# Nanobody variants against a pyridoxamine 5'-phosphate oxidase domain protein

Let's begin with the surface our binder covers. It is a patch of strands, helices and loops, where aromatic rings and leucines lie among polar and charged groups. It belongs to a pyridoxamine 5'-phosphate oxidase N-terminal domain-containing protein from Alphaproteobacteria, and the binder is a 122-residue nanobody.

Here is the target: MSKRDPFRPVDAEARALARDLIDHATYAALAVIEQGHPSVSRIAFATDPGGAPLSLISDLSSHTTALEAQPDCALLVGEPSDRGDPLTHPRLTLQATACFIPRDSAEHPALRAHYLKQRPKAKLYIDFGDFRLVRFDVRLALLNGGFGRAYKLTAADLTMAP

And here is the starting nanobody: EVQVVESGGGLVQPGGSLRLSCAASGFTVPISRQYVGWYRQAPGNQHERVAIILPSGGTEYPDSVKGRFTISRDNAKNTGYLQMNSLKSEDTAVYYCATLVLQEDGLIRPYWGQGTQVTVSS

Modelled complex:
């Protein structure tokens, strides 16, 4: 007999919750591989016009060097509230590949403008020579809805309207 | 208490020079490990960055001041400087120093001074 699957079937409520966690996140925990070992940091978090995760990171940060060497990474969004048990609060792990946006690329001006609409304080430093926009191509998302509700979402589940 | 204080502004004739100072105090991170930037705002205009020195020591300038302005820092004094040469009337503005700290969590935080007036006039 097969083991019980800990993941619930994906439904409209799960897709809507995952979308909501992404769209409302202002920061994410970023997990990278640094010289063969896991490392975690916080990054600013936004979305591109299609809803894909987008951030702005410095070449001086170790996570930027790590992503250049190994672009496979993960993001955690969904900060716990200050009430109740944090382990019951919804959160989303995004398994992704980092894609840096070259400053001279055709899409850069539009992504820059879109990022600044979401994170206007970044205007101060977005044009520094060591800062780069990075988009994350999500392969798989793991939603913990709290209270034993676990879902495994595809990239298509994140782009579908609730 | 974290403080950033500009000094060195004043009135100067076209073609003249000024040196602005940006004194930083109360930081647990030395100025050599921060970004130091100079920004200016003339009445009715938006803020314009005129210089930045990165923690690496690299410097960047917009075309409007390149070759005339030089940013530097004295790590022993926790002080940044902007040397402004060949000043023009269009350089008239309030100049602000910002020190920007790249946080352990990868976020950047600015700390601003109150500004110093530079006036270039005959």

Every structure and binding effect I describe is a computational prediction rather than a measurement. Numbering runs sequentially along each chain, without an antibody scheme. We compare each candidate with the baseline, the best design so far.

## 1. L100V

Our first mutation, L100V, shortens a leucine in the nanobody's CDR3 loop that rests against target L124 and F128. In terms of predicted binding, it is a large step backward from the baseline. The variant has no reliable modelled pose, so we can only infer that valine falls short of those hydrophobic partners. We keep leucine.

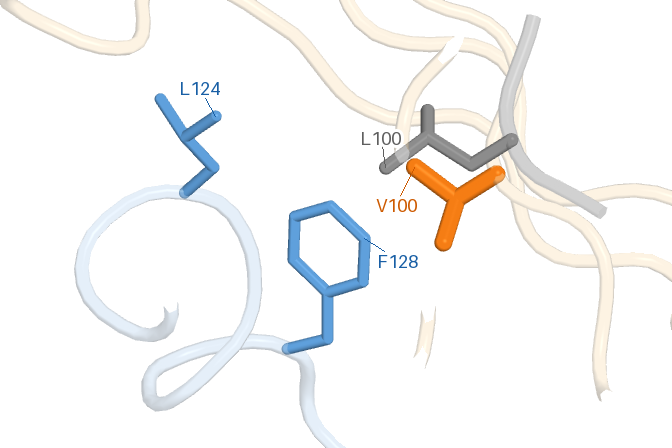
L100V beside target L124 and F128, with the old side chain gray, the new one orange and target residues blue. Only one of the repeated predictions is pictured each time, with dashes for its possible hydrogen bonds; a bond that most other predictions lack is treated as absent in the text.

## 2. Y35I

In CDR1, Y35 hydrogen-bonds to target S58 and D130 and lies against L60, F128, D130 and F131. When Y35I is introduced, the complex is predicted to be far weaker. The new contacts are uncertain, but isoleucine has neither ring nor hydroxyl, and hydrophobic bulk alone seems insufficient here. Tyrosine stays.

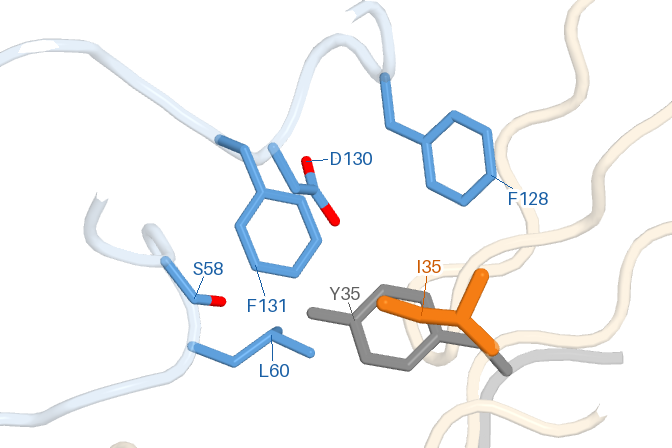
Y35I with target S58, L60, F128, D130 and F131.

## 3. Y35F

Now the binder is changed by Y35F, which keeps the ring and removes the hydroxyl that bonds to target S58 and D130. What follows for predicted binding is impairment. No dependable pose emerges, but only the hydroxyl differs, so its hydrogen bonds probably matter. The baseline stands.

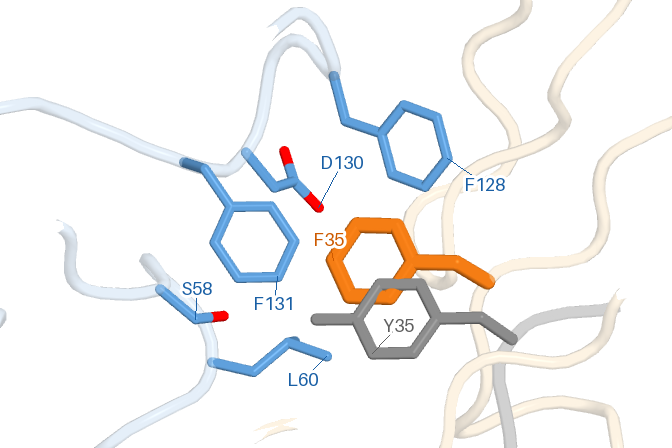
Y35F among target S58, L60, F128, D130 and F131.

## 4. Y35R

Y35R puts a positive charge where the tyrosine meets target D130 and its hydrophobic neighbours. For this variant, predicted affinity falls steeply. You might imagine a salt bridge to D130, but there is no trustworthy pose to support one. A flexible, charged chain likely makes a poor substitute for the ring, and we keep tyrosine.

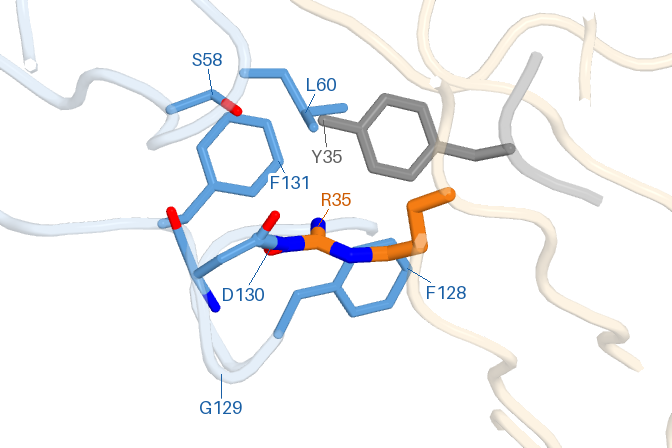
Y35R near target S58, L60, F128, G129, D130 and F131.

## 5. P55M

Over in CDR2, P55M replaces a proline that touches target L60. In terms of computed binding, it is neither a clear gain nor a clear loss. Methionine still touches L60, while binder L54 settles against target D130 and binder Y35 loses its contact with L60. These shifts may cancel out, and proline stays.

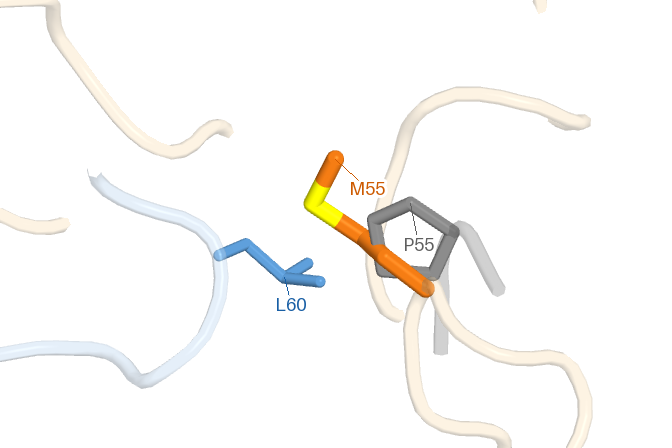
P55M next to target L60.

## 6. L54T

The neighbouring binder residue, L54, only grazes target D130. When L54T is introduced, the modelled complex is about as tight as before. Threonine also just brushes D130, which suggests that neither side chain contributes much. The baseline is unchanged.

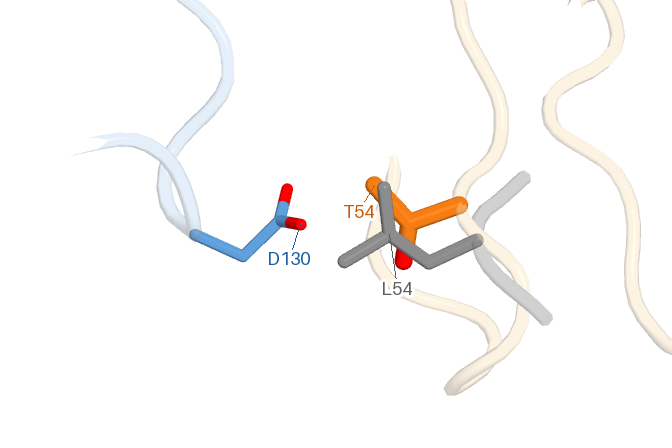
L54T next to target D130.

## 7. I52L

Still in CDR2, I52L alters a residue that leans on target F128. What follows for predicted binding is enhancement. Leucine touches the same ring, so the contacts alone don't explain the gain; perhaps branching farther from the backbone gives a better fit. This candidate becomes the baseline.

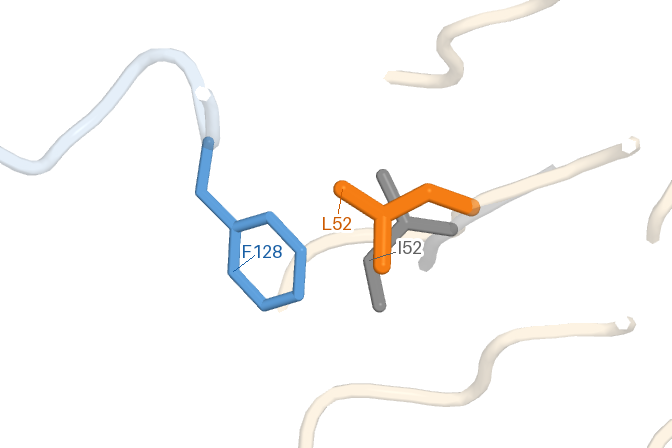
I52L against target F128.

## 8. Y35F

With L52 in place, binder Y35 bonds to target S58 and D130 and contacts F128, D130 and F131. For the Y35F variant of this baseline, predicted affinity falls sharply. Again the binder cannot be placed reliably, and again the missing hydroxyl is the likely cause. We retain tyrosine.

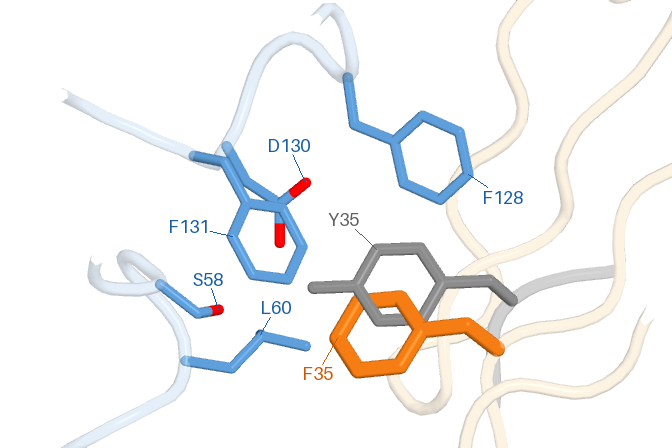
Y35F with target S58, L60, F128, D130 and F131.

## 9. G106D

Back in CDR3, G106D adds an acidic side chain where glycine scarcely reaches target S61 and H63. In terms of predicted binding, it is an improvement over the baseline.

The aspartate nestles against target I57 and S58, and hydrogen-bonds to S61, H63 and the backbone of S58. Elsewhere, binder L102 gains contact with target F131, binder Y35 loses its bond to S58, and binder Y39 and W112 stop packing against target L124. A short carboxylate seems to suit this cluster of hydrogen-bond donors well enough to outweigh the losses. We carry D106 forward.

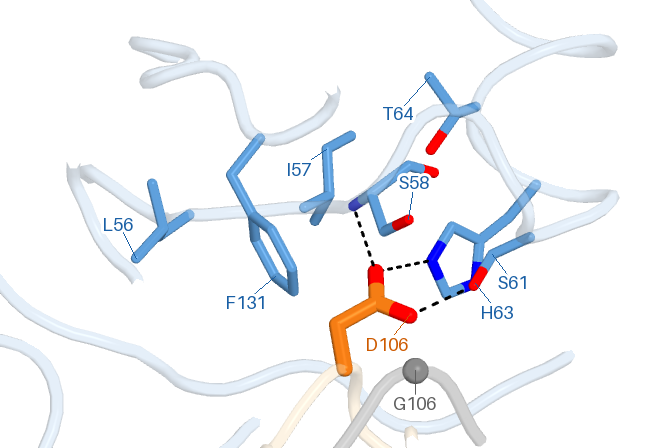
G106D among target L56, I57, S58, S61, H63, T64 and F131.

## 10. L52I

Binder L52 still rests on target F128, and L52I restores the original residue. When it is introduced, the predicted complex is weaker. Isoleucine keeps the F128 contact and binder W112 regains target L124, so the contacts offer no obvious explanation. Leucine may simply fit better in this setting, and it stays.

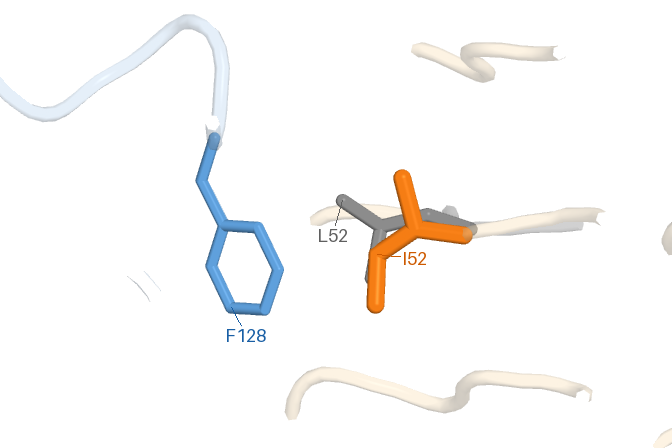
L52I against target F128.

## 11. Y35V

Next the binder is changed by Y35V, at a tyrosine that now touches target F128 and D130 and hydrogen-bonds to D130. What follows for predicted binding is severe impairment. We have no credible pose, but valine is probably too small to replace the ring, and its side chain cannot hydrogen-bond. The baseline holds.

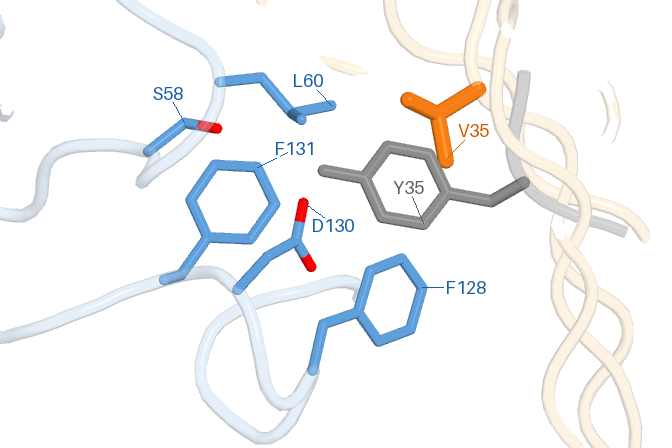
Y35V with target S58, L60, F128, D130 and F131.

## 12. Y35R

Y35R replaces that same tyrosine beside target F128 and D130, this time in a binder carrying L52 and D106. Expected affinity falls far below the baseline, and the pose is unresolved. Apparently a charge opposite to that of D130 cannot stand in for a rigid ring tipped with a hydroxyl. Y35 remains.

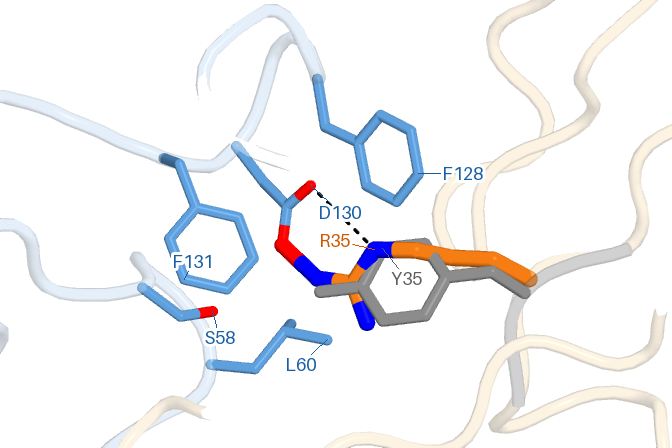
Y35R among target S58, L60, F128, D130 and F131.

## 13. L52F

L52F puts an aromatic ring where the binder's leucine meets target F128. In terms of predicted binding, this is a major step backward. Without a reliable pose I can only suggest that phenylalanine is too bulky or rigid for the space. We keep leucine.

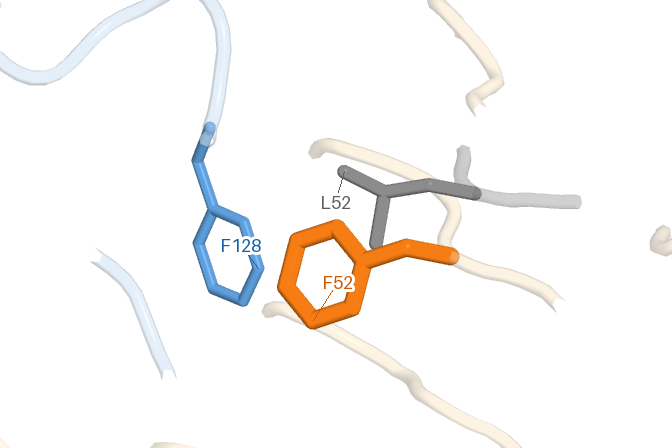
L52F beside target F128.

## 14. D105G

In CDR3, D105 lies against target R42, although the salt bridge they form in the starting design is absent from this baseline. When D105G is introduced, the predicted complex is tighter.

Glycine makes backbone-to-backbone hydrogen bonds with target R42 and A44, both in a strand. Binder E104 now contacts R42 and forms a salt bridge with it, while binder L102 loses target F131. Glycine's flexibility probably lets the loop lie close to the strand, with E104 supplying the charge. This is our new baseline.

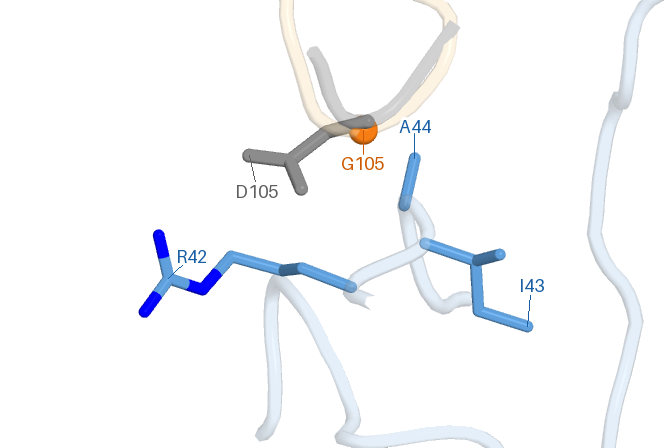
D105G alongside target R42, I43 and A44.

## 15. L52I

With G105 present, the binder is changed by L52I, again at the leucine touching target F128. What follows for predicted binding is essentially no net effect. Isoleucine holds the F128 contact, and binder L102 regains target F131. Leucine's advantage therefore seems to depend on the rest of the interface. The baseline keeps L52.

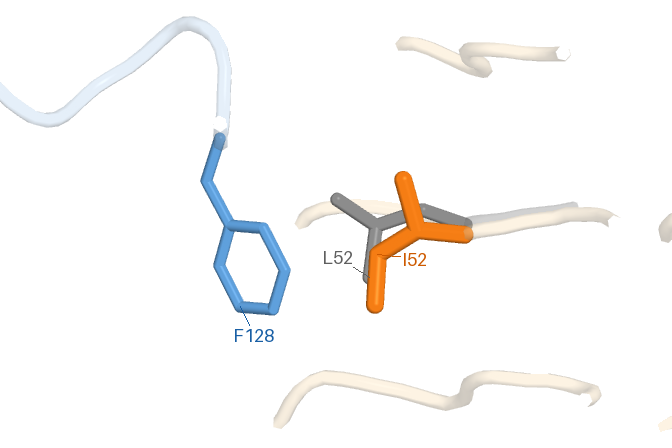
L52I next to target F128.

## What this target wants from a binder

The best design in the series combines I52L, G106D and D105G. It has a confidently modelled interface and is predicted to bind far better than the start.

Here is its sequence: EVQVVESGGGLVQPGGSLRLSCAASGFTVPISRQYVGWYRQAPGNQHERVALILPSGGTEYPDSVKGRFTISRDNAKNTGYLQMNSLKSEDTAVYYCATLVLQEGDLIRPYWGQGTQVTVSS

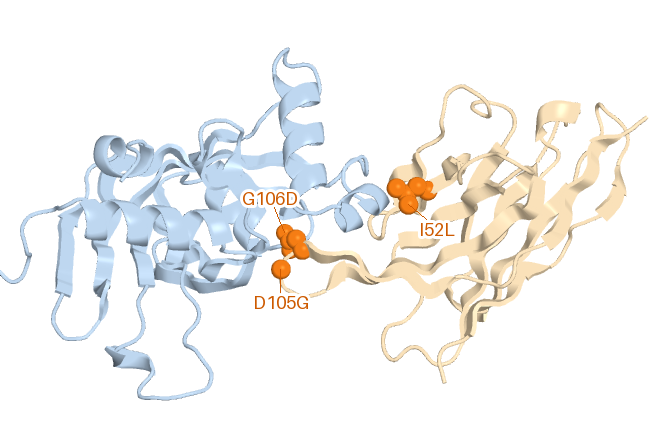
The whole final complex, with the target pale blue, the binder pale orange and the side chains that differ from the start as orange spheres.

The predictions favor hydrophobic cover for target F128 and L124, with leucine at binder position 100 reaching both. At binder position 52 they favor an aliphatic residue against F128, where leucine matches or beats isoleucine. At position 35 they favor tyrosine over every alternative tried, probably because it both packs against target L60 and F128 and hydrogen-bonds to D130.

Along CDR3, they favor a polar fit: aspartate at 106 for target S58, S61 and H63, and glycine at 105 for the target's strand backbone, with binder E104 pairing with target R42. Binder positions 54 and 55 each tolerate the mutation tried, without benefit.

What the predictions advise against is shortening the binder's L100 to valine, enlarging position 52 to phenylalanine, or giving up the ring or even just the hydroxyl of Y35.